The target was a CENP-V/GFA domain-containing protein, possibly just one domain of it. Its site was a largely nonpolar helical surface with charged residues at the edges, flanked by strands and a loop.

Target sequence: MDNPIHEGGCRCGRLRFRLRSDPVLTIACHCRGCQRMTASAFSLGALHPTASFEVVSGETLVGGLHGPAEHIHCSYCLSWIYTRPTLAAGVVFVRPTMLDHPDAFTPFVEFATSEKLPWAFTPAKRRFAGFPSREEFAALLPDYAIHAREAAG

Starting minibinder, 63 residues: GDEETMKQLIREIEEYAEENGISVITLSIAFEMYTGEGDYSPEELLEKFREFKKVIKKYRKEN

The two are predicted to dock like this:
């Protein structure tokens, strides 16, 4: 078994997962849908290569909003674990608050700030009033990667 | 031919990734998002990658 660099699980402890990569983008989405799905000011998400992600125990179900994107939850406690997006094959959208050590998963970009609660601030370096176009979204990944390297150096 | 064009595309992706300190995996995912779904010839893909590099530069200059 490959050594994971991040591990996490649901609130009840039944579902456990592993990541063998750092994220390729971190996102806070302020849209009303994300507020409803999280019962919070925004959803926090991290994009990872699908090949780096593994559910290692527990049962899942599709929940939240049913559609082409699949939001995967713990079948018992309904913690939202990850989403299989339609944006691109080969990535999953993991919820960093389900990680055992989420501290380093600071949002880089905010989406849907036109819908944000006025008191909900993040340290994100990029923001969109709505959602980025496909071209803009694609450009965020190298932007994030370069920013992360510059901050580390 | 098509095989030679695909080799050139891979080379240009690898060169850009190295020049900017980005993993090839990250850049490849980003390029897939940029192109979206479609049946592109190798020549079309190479053109799109060269355009994508310009899009990245413009986006970063503006932010």
């Amino acid at each position: 078994m490959d050594n994971p660099i991040h591990e996490g699980g649901c609130r009840c402890g039944r579902l456990r997962f592993r990541l063998r990569s750092d994220p390729v983008l971190t996102i806070a989405c302020h849209c009303r849908g994300c507020q409803r799905m999280t019962a919070s000011a925004f959803s926090l998400g991290a994009l990872h290569p699908t090949a780096s992600f593994e559910v290692v125990s527990g049962e899942t179900l599709v929940g939240g909003l049913h559609g082409p994107a699949e939001h995967i939850h713990c079948s018992y406690c309904l913690s939202w674990i990850y989403t299989r997006p339609t944006l691109a094959a080969g990535v999953v959208f993991v919820r960093p608050t389900m990680l055992d050590h989420p501290d380093a998963f600071t949002p880089f970009v905010e989406f849907a700030t036109s819908e944000k609660l006025p008191w909900a601030f993040t340290p994100a370096k990029r923001r969109f009033a709505g959602f980025p176009s496909r071209e803009e979204f694609a450009a965020l990944l190298p932007d994030y990667a370069i920013h992360a390297r510059e901050a580390a150096g | 031919g098509d095989e030679e064009t695909m080799k050139q595309l891979i080379r240009e992706i690898e060169e850009y990734a190295e020049e900017n300190g980005i993993s090839v995996i990250t850049l490849s995912i980003a390029f897939e998002m940029y192109t979206g779904e479609g049946d592109y010839s190798p020549e079309e893909l190479l053109e799109k990658f060269r355009e994508f590099k310009k899009v990245i530069k413009k986006y970063r200059k503006e932010n």

The target's helical stretch ran from R134 to R149, with A138, L141 and P142 in the middle. The binder met it mainly through helices 2 and 3. All structures and outcomes here were computed from models of the interface, not measured. Each mutant was made by editing the incumbent, the best binder up to that point.

## Mutant 1: G21E+I25M+Y34K+R60T

Binder G21 made a backbone hydrogen bond to target R149, I25 grazed target P49, Y34 lay against target E135, and R60 formed a salt bridge with target D143. Predicted affinity decreased sharply, and the starting design stayed. The mutant could not be placed reliably, so its contacts gave no explanation.

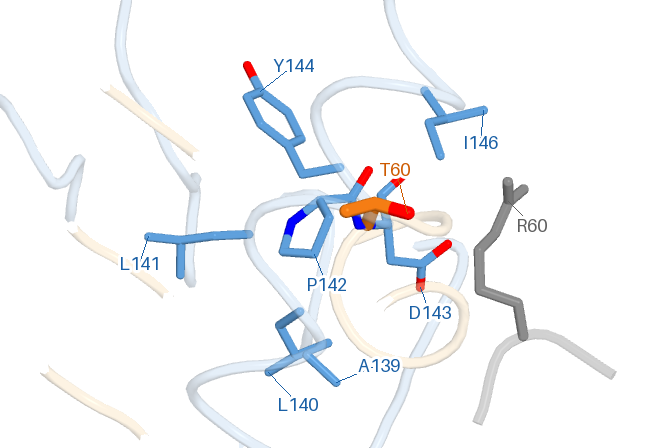
R60T laid onto the earlier pose near target D143 and I146, with the old side chain gray, the new one orange and target residues blue. Dashes in these pictures mark polar contacts in a single prediction; a bond that most other predictions lack is treated as absent in the text.

## Mutant 2: Y59S

Y59, in binder helix 3, rested against target A139, L140 and D143. Serine was predicted to improve binding, and this mutant became the incumbent. S59 hydrogen-bonded to target D143 and made a backbone hydrogen bond to target R126. A small polar residue probably suited this charged edge better than a bulky ring.

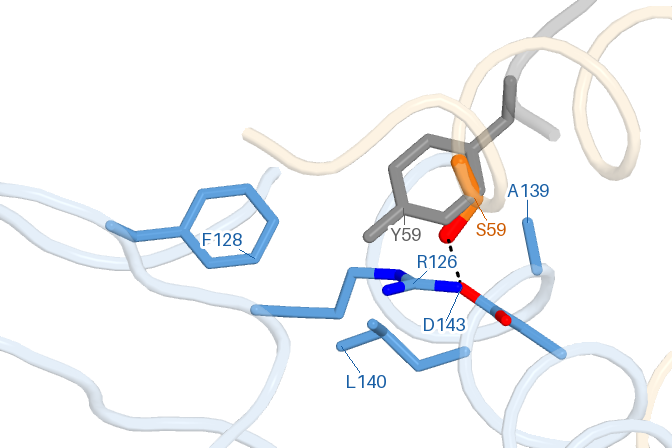
Y59S beside target R126, A139, L140 and D143.

## Mutant 3: N20M+G21A

Binder N20, in helix 1, touched target I146 and made a backbone hydrogen bond to target R149, which the adjoining G21 brushed. The modelled interaction got weaker. M20 added target P142 and A21 bonded to R149, but binder L27 and A30 left P142. The local gains may have come at the expense of helix 2's fit.

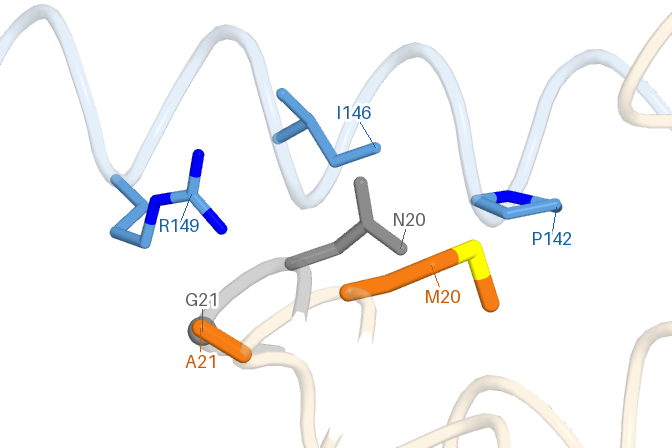
N20M+G21A with target P142, I146 and R149.

## Mutant 4: Y16M+E62I

Y16 in binder helix 1 skimmed target I146, while E62 in helix 3 had no lasting contact. Predicted affinity was much lower. Neither new residue engaged the target. Contacts shifted elsewhere, suggesting an indirect effect, but did not explain so large a drop.

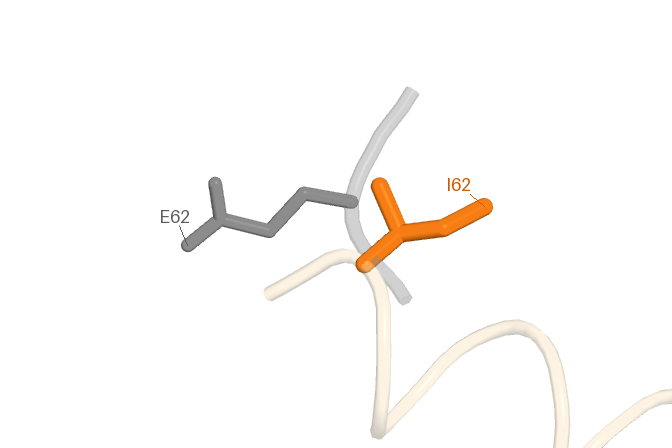
E62I, with the old binder laid onto the new pose and no target residue close enough to draw.

## Mutant 5: I22E+S59K

Binder loop residue I22 sat among target P142, A145 and I146, and S59 bonded to target D143 and R126. The pair was expected to reduce affinity greatly. No dependable pose emerged. Putting a charge on a nonpolar patch was a plausible cause, though losing the serine could also have mattered.

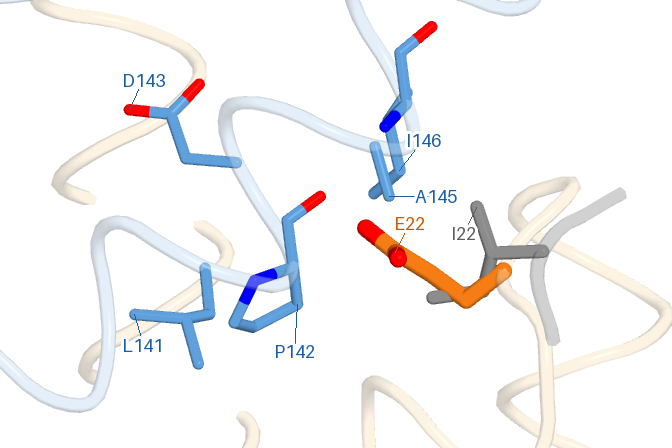
I22E laid onto the earlier pose by target P142, A145 and I146.

## Mutant 6: I29V+F52L+R60K+E62W

In binder helix 2, I29 lightly touched target P49, V91 and L141. In helix 3, F52 covered target A138, A139 and P142, R60 formed salt bridges with target D143 and E150, and E62 was free. Predicted affinity decreased. V29 and W62 gained packing, but L52 hardly reached target A138 and K60 disengaged. Those losses perhaps outweighed the gains.

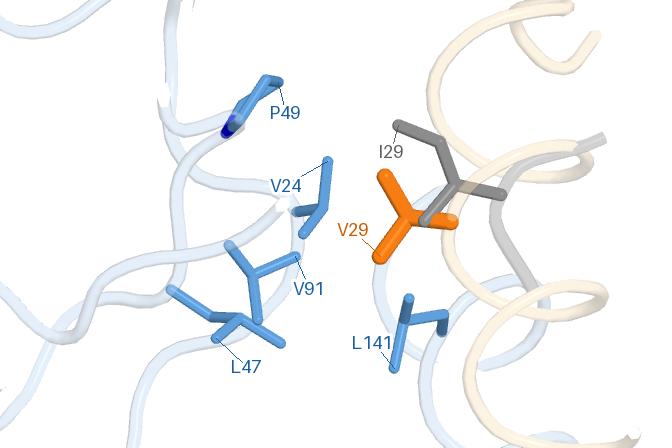
I29V near target P49, V91 and L141.

## Mutant 7: G36A

G36, in the loop after binder helix 2, just reached target R134. Predicted affinity was essentially unchanged, and the incumbent stayed. Alanine's contact was equally faint, and new packing by binder Y34 and E37 apparently added little.

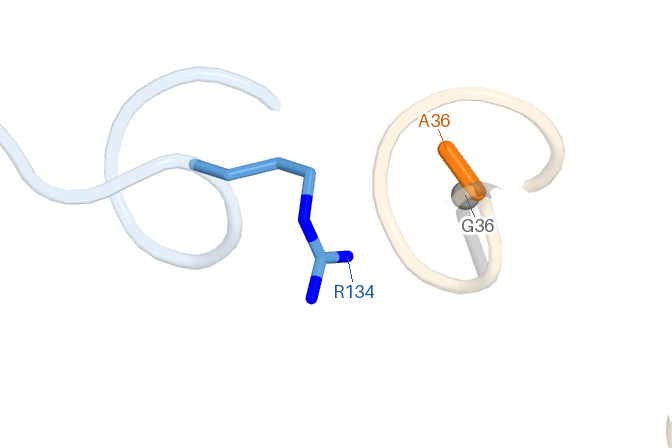
G36A next to target R134.

## Mutant 8: G1N+E32K+M33I+G36A

Binder G1 and E32 had no regular partners, and G36 grazed target R134. M33, in helix 2, lay among target A88, V91, F137, A138 and L141. The modelled interaction got stronger, and all four edits were carried forward.

I33 packed against target L87, F137, A138 and L141, while A36 settled on target A88 and K32 brushed it. The more rigid, branched isoleucine may have suited this nonpolar pocket. No single edit could be credited, however, and G36A alone had been neutral.

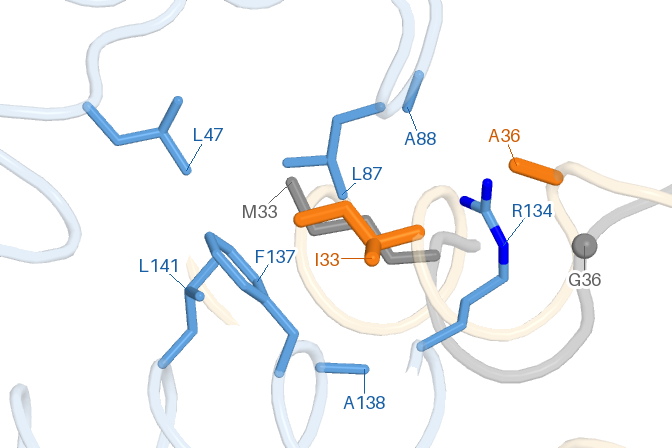
M33I+G36A among target L87, A88, R134, F137, A138 and L141.

## Mutant 9: I33R+F52Y

Binder I33 occupied that pocket, and F52 lay on target A138 and A139. These edits were predicted to impair binding severely. R33 and Y52 hydrogen-bonded to the target backbone at L87 and A138, respectively, but position 33 lost its packing on target F137 and L141. The new polar bonds probably could not repay the lost nonpolar burial.

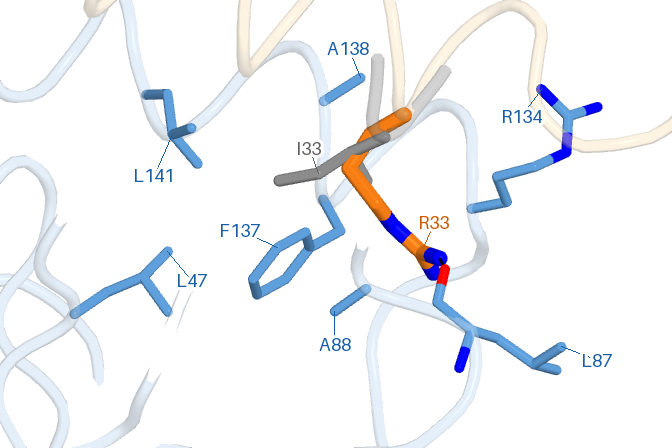
I33R with target L87, R134, F137, A138 and L141.

## Mutant 10: A30Y

A30, in binder helix 2, sat against target L141. With tyrosine, predicted affinity was far lower, and the binder's placement became uncertain. The helices likely approached too closely here to admit a ring in place of a methyl group.

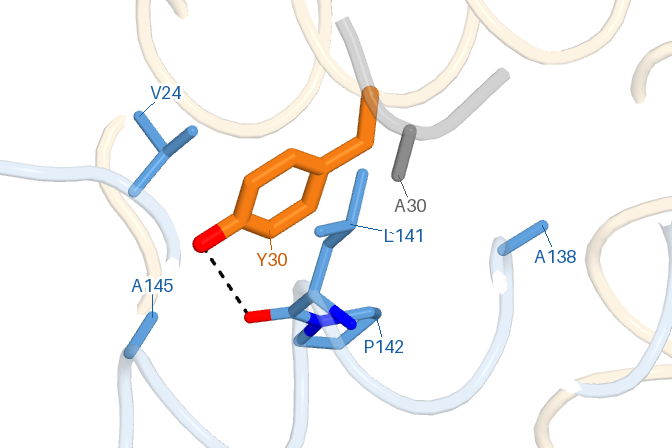
A30Y near target A138, L141 and P142.

## Mutant 11: E37D

Binder loop residue E37 formed a salt bridge with target R134. The modelled interaction stayed about as strong, and E37 was retained. Aspartate made the same bridge, suggesting that either length of acidic side chain could serve.

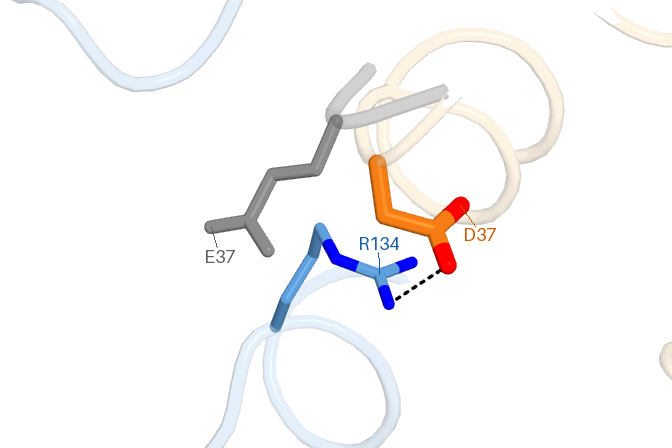
E37D beside target R134.

## Mutant 12: G21S

Binder G21 made a backbone hydrogen bond to target R149. Serine left predicted affinity about level and was not adopted. It kept the bond and added packing on R149, consistent with a backbone contact that tolerated a small side chain.

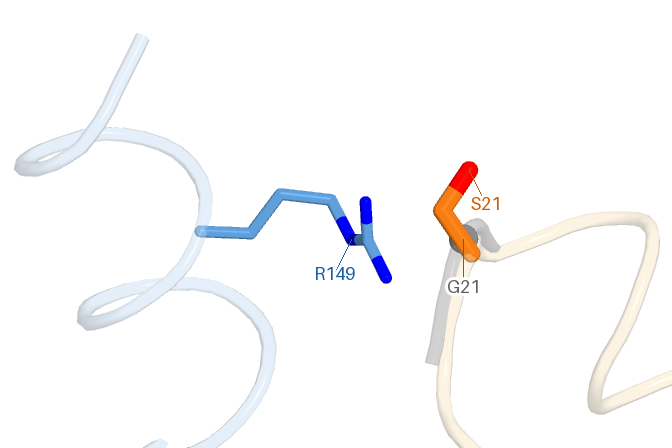
G21S with target R149.

## Mutant 13: S23P+T26S

S23, in the loop before binder helix 2, had no persistent contact, while T26 in that helix touched target V24 and L141. The pair was expected to enhance affinity and joined the incumbent.

Both new residues only skimmed the target, but binder I29 gained target V91, and S59 regained its hydrogen bond to target D143 as R60 lost its salt bridge there. Proline may have stiffened the loop, or the smaller serine may have let the helix settle. The edits were not tested apart.

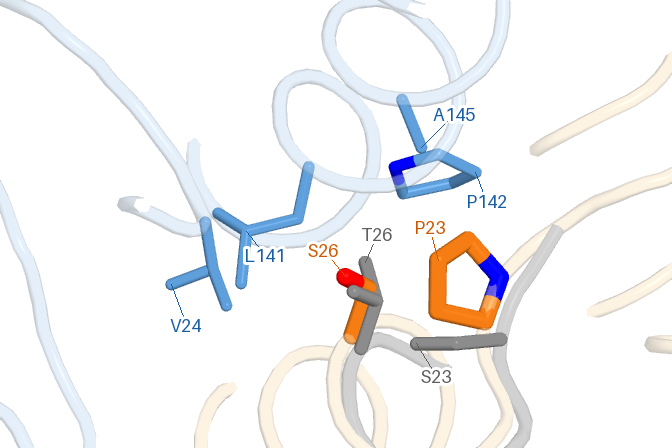
S23P+T26S near target V24, L141, P142 and A145.

## Mutant 14: F52Q

F52, in binder helix 3, rested on target A138. The modelled interaction got much weaker, with no trustworthy pose. One lost contact hardly explained this, so the ring may also have supported the binder's own core, a role poorly suited to polar glutamine.

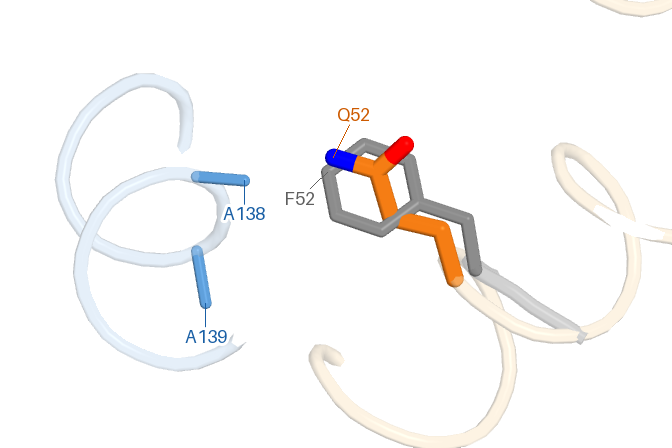
F52Q laid onto the earlier pose beside target A138 and A139.

## Mutant 15: I29M+V55N

Binder I29 spanned target V24, P49, V91 and L141, and V55 in helix 3 touched target E135. Predicted affinity was lower. M29 kept only P49 and V91, and N55 lost contact with the target. Reduced packing at either position could have been responsible.

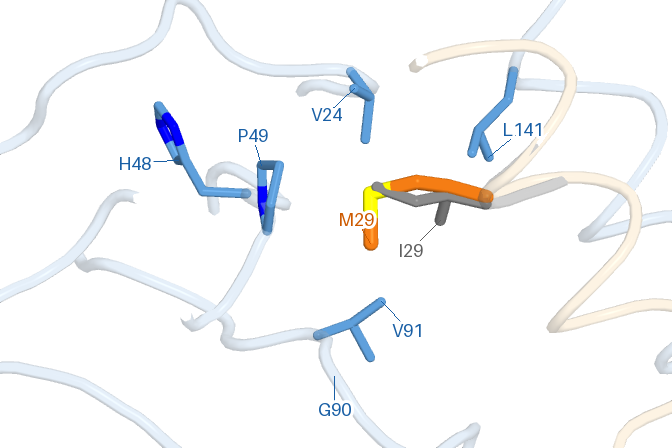
I29M among target V24, P49, V91 and L141.

## Mutant 16: R60F

Binder R60 now leaned only on target I146. Phenylalanine was predicted to leave binding much the same and was not kept. It touched target P142, D143, I146 and H147, but the binder lost hydrogen bonds to target R149 and D143, possibly cancelling the gain.

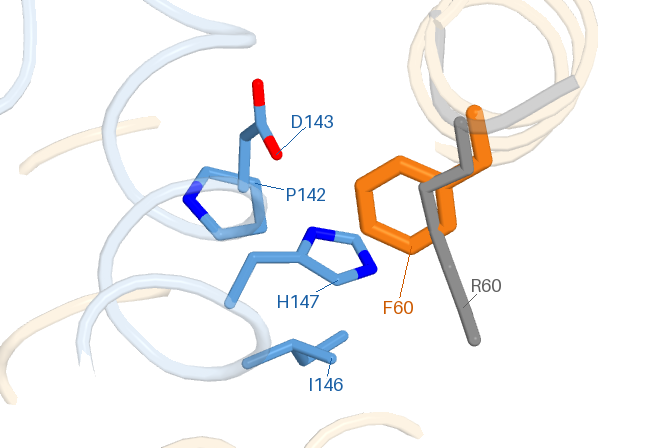
R60F against target P142, D143, I146 and H147.

## Mutant 17: I29V

Binder I29 still bridged target V24, P49, V91 and L141. Predicted affinity barely moved, and isoleucine stayed. Valine held only L141, suggesting that the other contacts were dispensable while a branched residue kept this one.

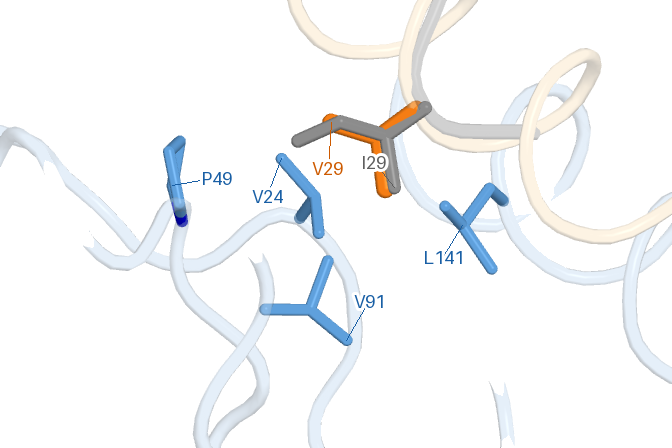
I29V with target V24, P49, V91 and L141.

## Mutant 18: Y16F

Binder Y16 no longer touched the target consistently. The edit was expected to make no real difference to affinity, and the incumbent stood. F16 also stayed off the target, so the hydroxyl seemed unimportant.

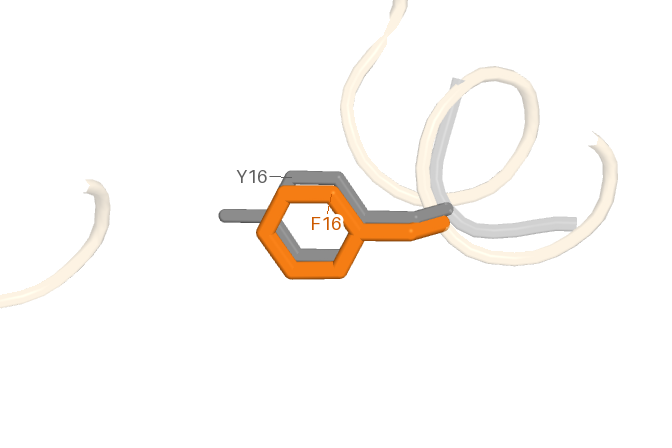
Y16F, with no target residue near enough to draw.

## Mutant 19: K32M

K32, in binder helix 2, brushed target A88 and A89. Predicted affinity decreased steeply, and lysine was retained. M32 only grazed target A88 and V91, while the binder lost N20's bond to target R149, I29's packing on V91 and E37's salt bridge with target R134. A nonpolar residue at this rim may have shifted the pose, though its own contacts explained little.

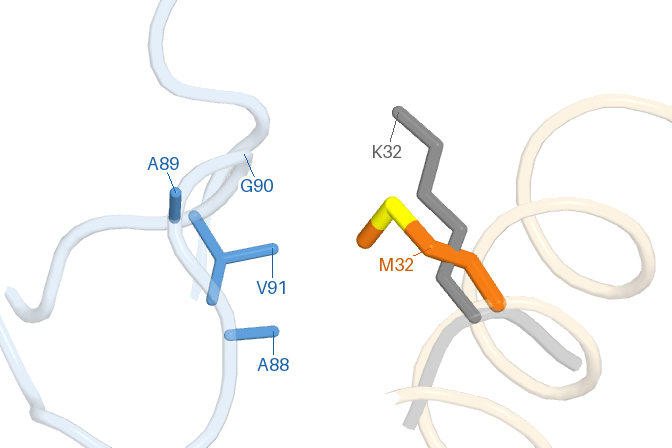
K32M near target A88, A89 and V91.

## The final design

The best design was mutant 13, carrying G1N+S23P+T26S+E32K+M33I+G36A+Y59S. Its predicted affinity was far higher than the starting design's, and its interface was modelled with confidence.

Final sequence: NDEETMKQLIREIEEYAEENGIPVISLSIAFKIYTAEGDYSPEELLEKFREFKKVIKKSRKEN

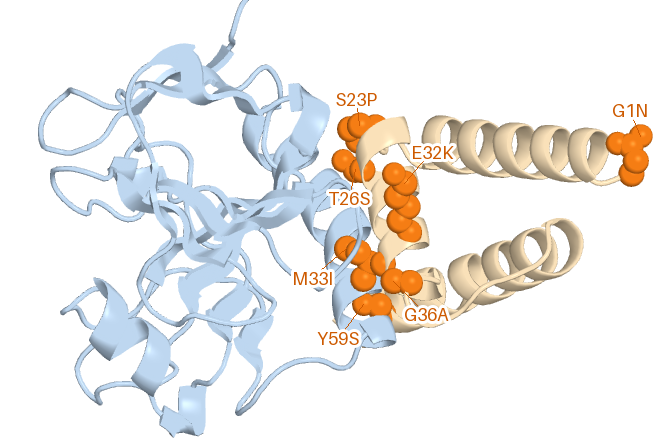
The final complex, with the target pale blue, the binder pale orange and side chains that differ from the start as orange spheres.

The predictions favored a nonpolar center on the binder: isoleucine at 33 against target L87, F137, A138 and L141, isoleucine or valine at 29, a small residue at 30, and phenylalanine at 52 over target A138. Binder I22 and I56 covered target P142.

At the edges, they favored serine at binder position 59 for target D143, and lysine over methionine at 32. Either acidic residue at 37 paired with target R134, and binder positions 20 and 21 held target R149 through backbone hydrogen bonds.

The models argued against a bulky ring at binder position 30, glutamine at 52 and, less certainly because those edits came with others, charges at 22 or 33. Added contacts at the rim brought no predicted benefit when they came at the cost of existing ones, as with R60F.